# Mutations in a minibinder against a bacterial gamma-glutamylcyclotransferase

Target, bacterial gamma-glutamylcyclotransferase: MTSNLLFVNGTLMRGLALHANLDGAEFIEEARTAPAYRIHSIGDVHPGMYRAPEGGISVPGEIYRVPDDVWSRVEAGEPPGLYRGPVSLDDGRVVPGILYPQELAQGHPDISATSARER

Starting binder: EDIYVVPKSPEALEAIQDEELFNKLWKVIEKAAEEGKDEEEEVEENGIRFKLKKEPVEKNGKKHYKVTVERL

In silico complex, binder last:
């Protein structure tokens, strides 16, 4: 079985019980996005991270190896708006991660400055 | 073995930002890695042509595949 890599921002781990339910997934490494992302707190329930090449920051997170069955379980339980997509890392790699449309994030608190300071 | 995708240029990076295209391309990369192919491969997804170069690499004593993506 070929396992998928998944970048999960640190705020997502606190905000989604389903991402905390990564049983069967293997922690690979700590990582940060390229300085091209913004992140908001969506209804104080989960983060919403999107790519913003201008004015973006580097979001800290973790990379997991997620078997297909775990991947399907995470996807089925994701709140509306969250989707899998490409995430650029600060070392030039691109891996799958959890993204959120910028237009849906508007009107929710921008927590990018706080996220950028996390270790 | 882990697979790490590296866009060769800003054009390649921008082209793979589309969720559907990225997910399709990722599966092609995974299959090529499973089959052990080491050479360049040209693929077309959503009307965009890419050149994939897969290189086995070692980082911290662990083997993985670096896949460079070039937009043609």
């Amino acid at each position: 079985m070929t396992s998928n890599l998944l970048f999960v921002n640190g705020t997502l781990m606190r905000g989604l019980a389903l991402h905390a339910n990564l049983d069967g997934a293997e922690f690979i490494e700590e990582a940060r996005t390229a300085p091209a992302y913004r992140i908001h707190s969506i209804g104080d329930v989960h983060p919403g991270m999107y790519r913003a090449p201008e004015g973006g920051i580097s979001v800290p997170g973790e990379i997991y190896r997620v078997p297909d069955d775990v991947w399907s379980r995470v996807e089925a339980g994701e709140p509306p708006g969250l989707y899998r997509g490409p995430v650029s890392l600060d070392d030039g790699r691109v891996v799958p991660g959890i993204l959120y449309p910028q237009e849906l994030a508007q009107g929710h608190p921008d927590i990018s400055a706080t996220s950028a300071r996390e270790r | 073995e882990d697979i790490y995708v590296v866009p060769k240029s800003p054009e390649a990076l921008e082209a793979i930002q589309d969720e559907e295209l990225f997910n399709k391309l990722w599966k092609v990369i995974e299959k090529a890695a499973e089959e052990g192919k080491d050479e360049e491969e040209e693929v077309e997804e959503n009307g965009i042509r890419f050149k994939l170069k897969k290189e086995p690499v070692e980082k911290n004593g662990k083997k993985h595949y670096k896949v460079t993506v070039e937009r043609l």

All structures and effects on binding described here were computed, not measured in a laboratory.

1. The first candidate introduced Asp2→Glu/Ile16→Val into the starting binder, the initial baseline. Asp2 lay against target Leu5 and formed a salt bridge with target Arg65, while Ile16, in the first helix, rested on target Val94. The pair was predicted to be highly detrimental to binding and was dropped. Glu2 kept the salt bridge, and binder Tyr4 and Gln17 gained contacts, but Val16 only grazed the target. The shorter side chain may have left a hydrophobic patch poorly covered.

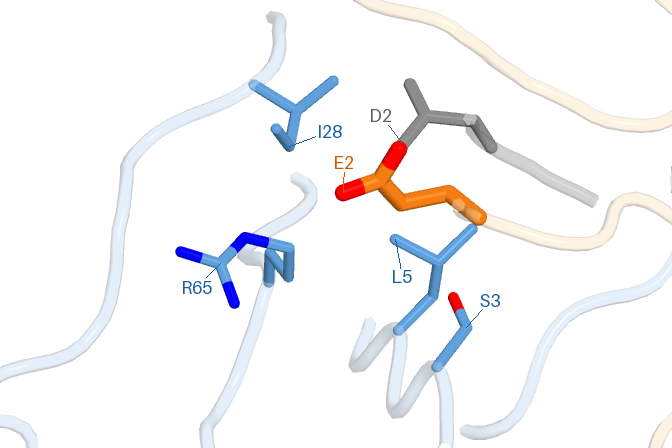
Asp2→Glu, with the old side chain in gray, the new one in orange and target Ser3, Leu5, Ile28 and Arg65 in blue. These views use one predicted model apiece and draw its polar contacts as dashes; the discussion ignores those that don't recur across predictions.

2. Asp2→Met/Val5→Ser/Gln17→Ile/Glu30→Gln altered several contact points. Besides the Asp2 salt bridge, Val5 in the first strand made a backbone hydrogen bond with target Val94, Gln17 lay against target Arg51, and Glu30 met target Thr2. The mutations severely compromised predicted affinity, and the baseline stood. The candidate could not be placed reliably on the target, so no contacts were available to explain the loss.

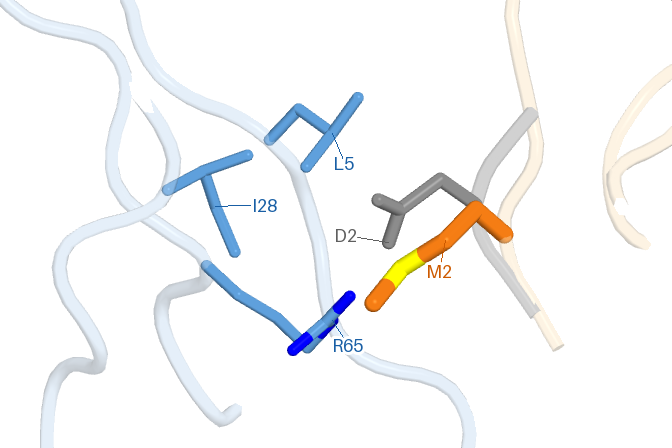
Asp2→Met overlaid on the baseline pose, with target Leu5, Ile28 and Arg65.

3. Glu14→Phe/Lys62→Ile made two charged residues hydrophobic. Glu14 formed a salt bridge with target Arg51, whereas Lys62, in the fourth strand, sat near the like charge of target Arg65. The result was likely a far poorer binder than the baseline and was set aside. No dependable binding mode emerged. Losing the Glu14 charge pair may have outweighed any relief of repulsion.

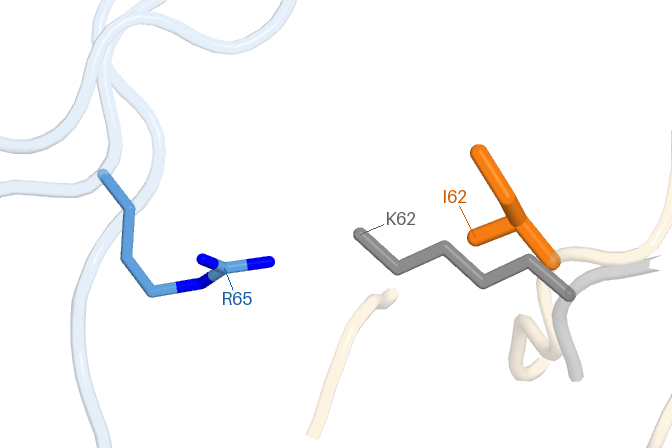
Lys62→Ile overlaid on the baseline pose, with target Arg65.

4. Phe22→Met/Glu30→Lys changed the second helix, where Phe22 covered target Gly85, Pro86, Val94, Val95 and Pro96, and Glu30 touched target Thr2. This variant was expected to bind much less strongly and was not kept. Its position on the target was uncertain. Flexible methionine plausibly could not replace a broad, rigid ring on this nonpolar patch, although the charge reversal may also have contributed.

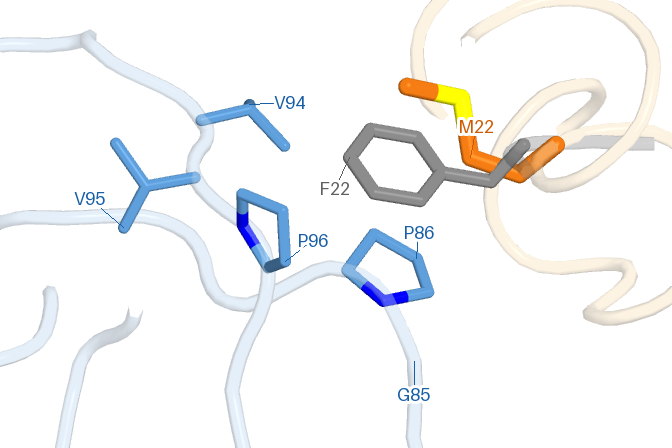
Phe22→Met with target Gly85, Pro86, Val94, Val95 and Pro96.

5. Glu1→Leu/Trp26→Ile replaced a terminal residue with no stable target contact and a second-helix tryptophan that rested on target Pro96. For this pair, predicted binding was higher, and the candidate became the baseline. Leu1 formed a backbone hydrogen bond with target Ser3, while Ile26 had no lasting contact. Binder Tyr4 gained packing against target Val95, and binder Phe22 lost it against target Gly85. Removing the bulky ring may have let the binder settle differently, but neither mutation was tested alone.

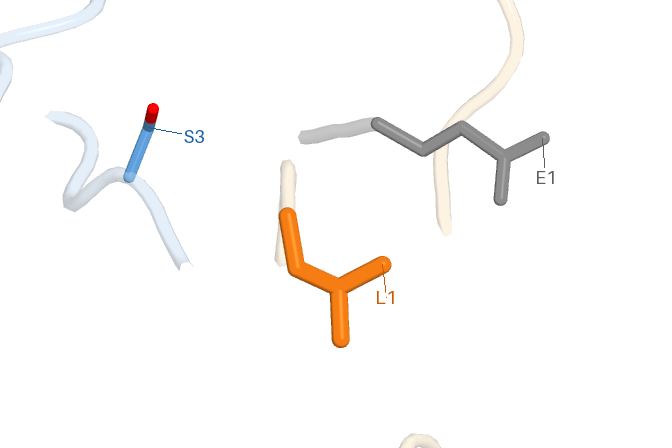
Glu1→Leu beside target Ser3, with the earlier binder overlaid on the candidate's pose.

6. In Val5→Gly/Pro7→Leu/Gln17→Tyr/Lys59→His, the original Val5 and Pro7 both engaged target Val94, Gln17 touched target Arg51, and Lys59 had no consistent partner. Grafting these mutations onto the baseline was predicted to loosen its grip greatly, and they were discarded. No reliable complex was obtained. Glycine favors strand structure less than valine does and may have destabilized the backbone pairing.

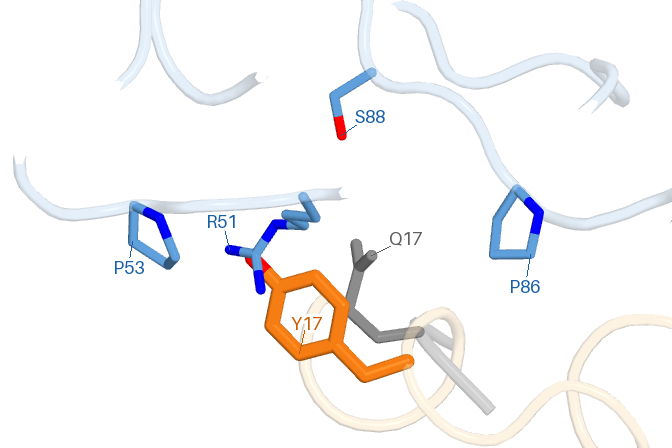
Gln17→Tyr overlaid on the baseline pose, with target Arg51, Pro53, Pro86 and Ser88.

7. Leu13→Ile/Gln17→Arg/Glu19→Arg/Glu30→Val spanned both helices. Leu13 and Glu30 only brushed the target, Gln17 lay against target Arg51, and Glu19 against target Tyr83. The set was predicted to be strongly detrimental and was not retained. Arg19 hydrogen-bonded to the backbone of target Arg84 and Val30 met target Thr2, but Ile13 lost contact. Arg17 placed a positive charge beside target Arg51, whose salt bridge with binder Glu14 disappeared. This electrostatic mismatch probably outweighed the new contacts.

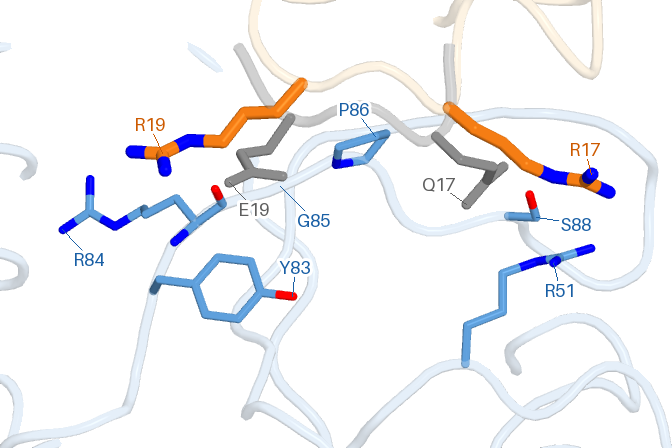
Glu19→Arg and Gln17→Arg with target Arg51, Tyr83, Arg84 and Gly85.

8. Asp2→Gly/Tyr4→Ile/Glu19→Asp/Glu30→Arg included the first-strand tyrosine that lay across target Leu5, Arg93 and Val95. Asp2 paired with target Arg65, Glu19 touched target Tyr83, and Glu30 skimmed the target's N-terminus. Modelled affinity was badly compromised, so the baseline remained. The candidate found no well-defined placement. Loss of the aromatic ring and a more flexible terminus were possible causes.

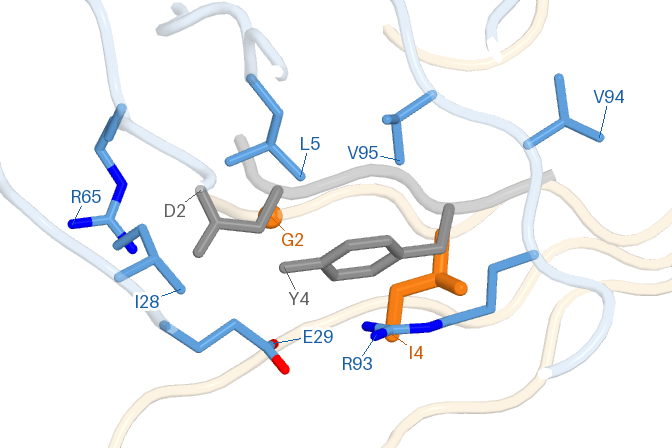
Tyr4→Ile and Asp2→Gly overlaid on the baseline pose, with target Leu5, Arg65, Arg93 and Val95.

9. Val5→Leu/Lys59→Arg changed the residue whose backbone paired with target Val94 and a third-strand lysine without a stable contact. This was likely a better binder than the baseline, and replaced it. Binder Leu5 preserved the backbone bond. Arg59 formed salt bridges with target Glu29 and Asp91 and lay against target Arg93 despite their like charges. Binder Gln17 gained a hydrogen bond to target Ser88, while binder Tyr4 and Val6 lost some packing. The broad guanidinium group, able to span neighboring carboxylates, offered a plausible explanation, although its effect was not separated from that of the leucine.

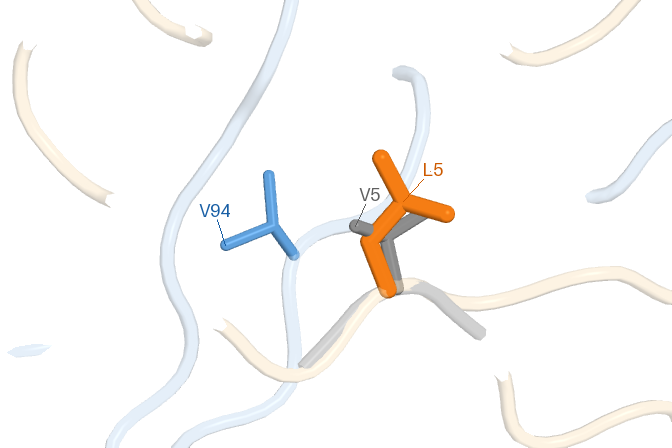
Val5→Leu with target Val94.

10. Pro7→Asp/Glu14→Gln replaced the proline resting on target Val94 and the glutamate paired with target Arg51. The variant was expected to bind far less strongly and was rejected. Its binding geometry was unresolved. The mutations put a charge at a nonpolar contact and removed one from a salt bridge, and either could have been responsible.

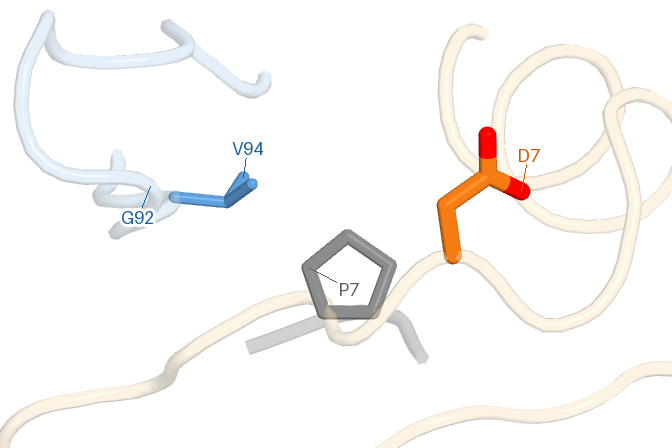
Pro7→Asp with target Gly92 and Val94.

11. Asp2→Phe/Ile3→His/Tyr4→Phe/Phe22→Tyr came next. Asp2 contacted target Leu5 and Arg65, Ile3 grazed target Leu5 and Pro96, Tyr4 lay on target Arg93, and Phe22 covered the nonpolar patch. Computed binding was much lower, and the baseline was unchanged. No trustworthy arrangement resulted. A hydroxyl at binder position 22 might have been costly to bury, but the cause could not be assigned.

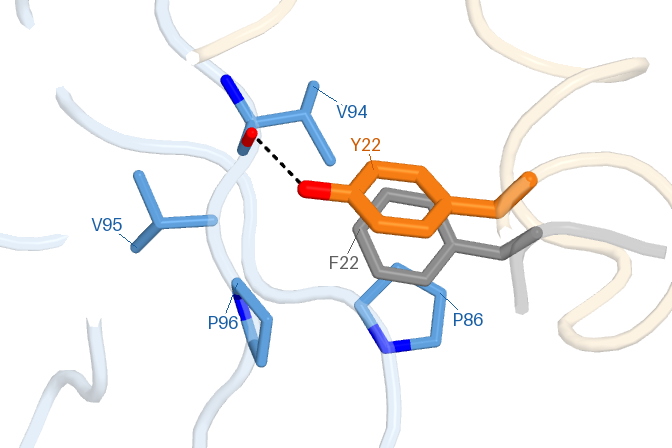
Phe22→Tyr with target Pro86, Val94, Val95 and Pro96.

12. Leu5→Ser/Lys62→Trp altered the binder's backbone partner for target Val94 and a lysine that by now formed a salt bridge with target Glu26. Adding the pair markedly loosened the predicted grip, and it was not carried forward. Ser5 kept the backbone bond, and Trp62 lay on target Ile28 without the salt bridge. Hydrogen bonds to target Ser3 and Ser88 were also lost. Packing apparently did not make up for the missing charge, and serine may have weakened the strand.

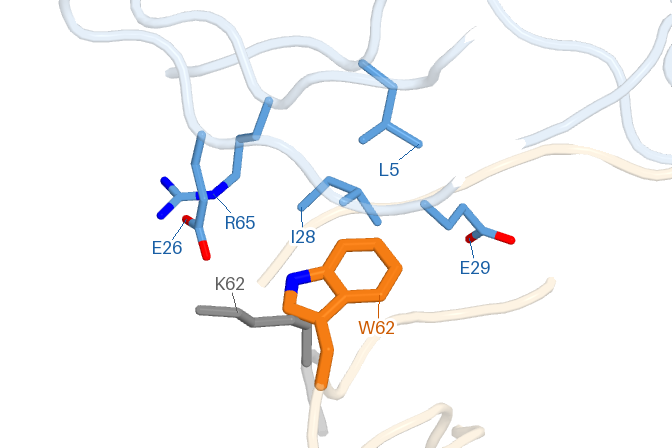
Lys62→Trp with target Leu5, Glu26, Ile28, Glu29 and Arg65.

13. Leu13→Ser/Phe22→Val/Ile26→Val/Lys62→Arg changed two marginal contacts, Leu13 and Ile26, along with the ring on the nonpolar patch and the partner of target Glu26. The combination was predicted to be very detrimental and was dropped. Arg62 kept the salt bridge and reached target Ile28, though close to the positive target Arg65. Ser13 and Val26 made no stable contact, and Val22 touched only target Pro86. Uncovering most of the patch seemed the likeliest cause.

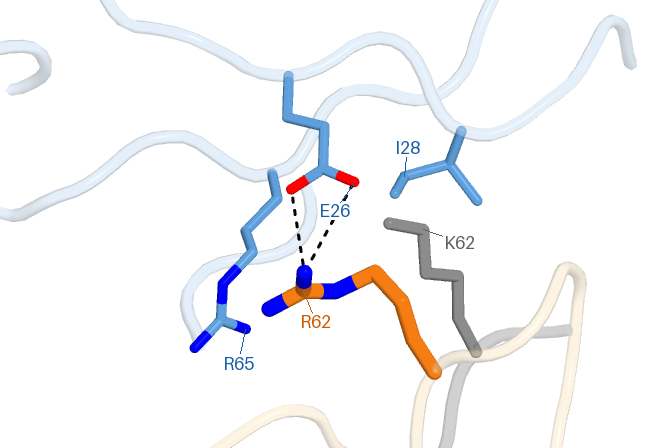
Lys62→Arg with target Glu26, Ile28 and Arg65.

14. Ile3→Trp/His64→Val involved two neighbors of target Leu5, which Ile3 touched lightly and His64, in the fourth strand, packed against. Predicted affinity was reduced, and the baseline held. Trp3 still only skimmed that leucine, and Val64 no longer reached it. The hydrogen bonds to target Ser3 and Ser88 vanished, as did the contact of binder Phe22 with target Val94. The larger residue seemingly added nothing to offset the lost packing.

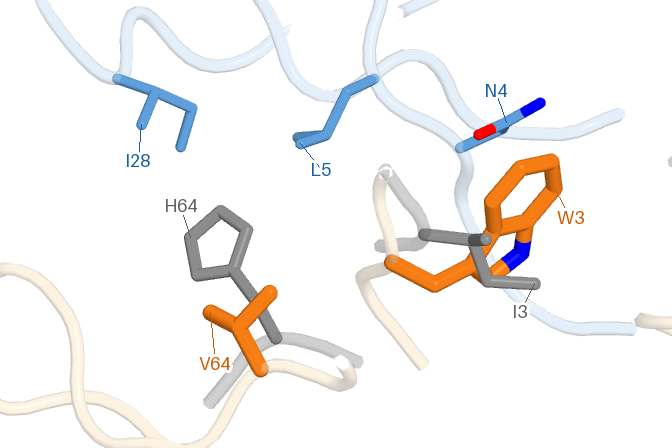
Ile3→Trp and His64→Val with target Asn4, Leu5 and Ile28.

15. In Asp2→Pro/Glu45→Val/Lys62→Arg/Arg71→Lys, the original Asp2 and Lys62 formed salt bridges with target Arg65 and Glu26, respectively, while Glu45 and Arg71 had no stable target contact. The candidate was likely a better binder and became the baseline. Pro2 gave up the salt bridge but stayed against target Leu5 and Arg65, and the hydrogen bonds to target Ser3 and Ser88 were lost. Arg62 both paired with target Glu26 and lay on target Ile28. Combining charge with packing may have helped, although no mutation was isolated.

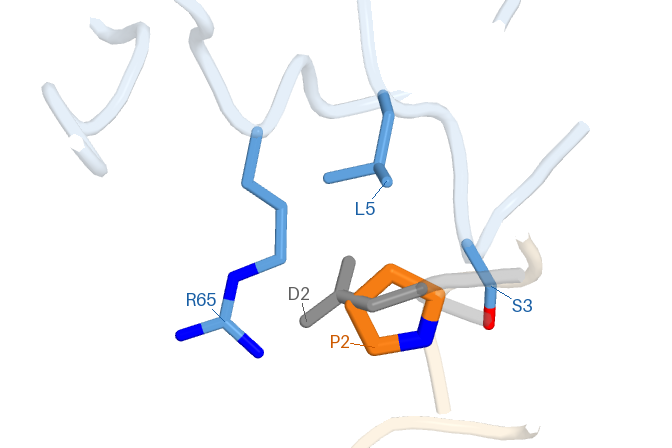
Asp2→Pro with target Ser3, Leu5 and Arg65.

16. Leu5→Asp/Pro7→Ile/Leu13→Thr/Phe22→Leu changed binder residues surrounding target Val94: Leu5 bonded to its backbone, Pro7 and Phe22 packed against it, and Leu13 brushed it. The variant was expected to bind much less strongly and was discarded. It could not be positioned with any certainty. Aspartate is a poor strand former and leucine offers less surface than phenylalanine, so both pairing and packing may have suffered.

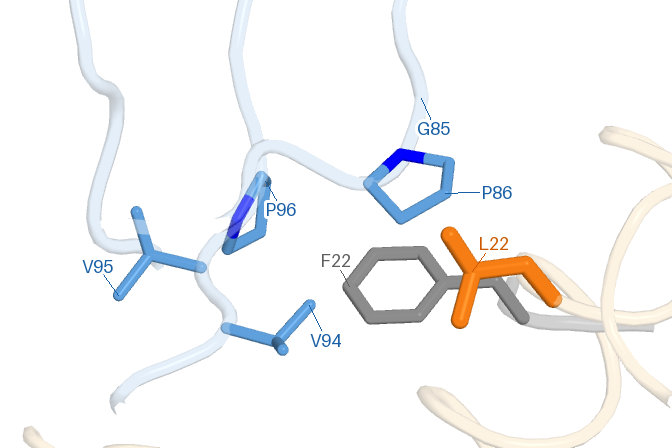
Phe22→Leu overlaid on the baseline pose, with target Gly85, Pro86, Val94, Val95 and Pro96.

17. Pro2→Asp/Pro56→Ile reverted the proline lying on target Leu5 and Arg65 and replaced a third-strand proline with no stable contact. Predicted binding was about steady, and the baseline was kept. Asp2 restored the salt bridge to target Arg65 and binder Leu1 regained its bond to target Ser3, while Ile56 found no partner. Unless Ile56 masked a gain, these polar contacts added little, suggesting that the previous improvement did not come from Pro2.

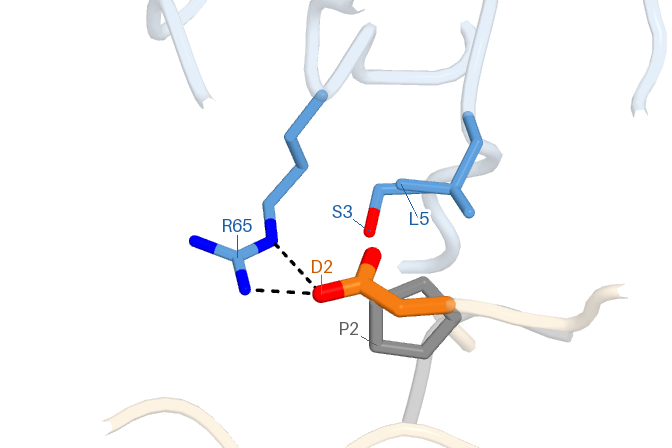
Pro2→Asp with target Ser3, Leu5 and Arg65.

Candidate 15 was the best overall and was predicted to bind far better than the starting binder, with a confidently modelled interface. It carried Glu1→Leu/Asp2→Pro/Val5→Leu/Trp26→Ile/Glu45→Val/Lys59→Arg/Lys62→Arg/Arg71→Lys.

Final binder: LPIYLVPKSPEALEAIQDEELFNKLIKVIEKAAEEGKDEEEEVEVNGIRFKLKKEPVERNGRKHYKVTVEKL

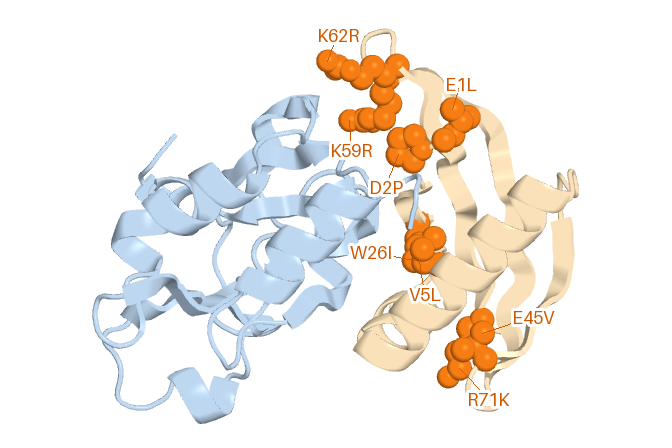
The final complex, with the target in pale blue, the binder in pale orange and side chains that differ from the start as orange spheres.

Because mutations were always combined, preferences at single positions remained inferences. The predictions favored a nonpolar center around target Val94: a strand-compatible residue such as leucine at binder position 5 for backbone pairing, binder Pro7 and Ile16 alongside, and binder Phe22 across the patch from target Pro86 to Pro96. Binder Tyr4 and His64 supplied rings against target Leu5. Around this center, they favored complementary charges, with binder Glu14 facing target Arg51, binder Arg59 between target Glu29 and Asp91, and binder Arg62 reaching target Glu26 and Ile28. Binder position 2 accepted proline or aspartate, and position 26 did not need tryptophan. The predictions disfavored candidates that replaced Phe22, shortened binder residue 16 or 64, put glycine or a polar residue at position 5, removed the charge at 14 or 62, or brought a positive charge close to target Arg51.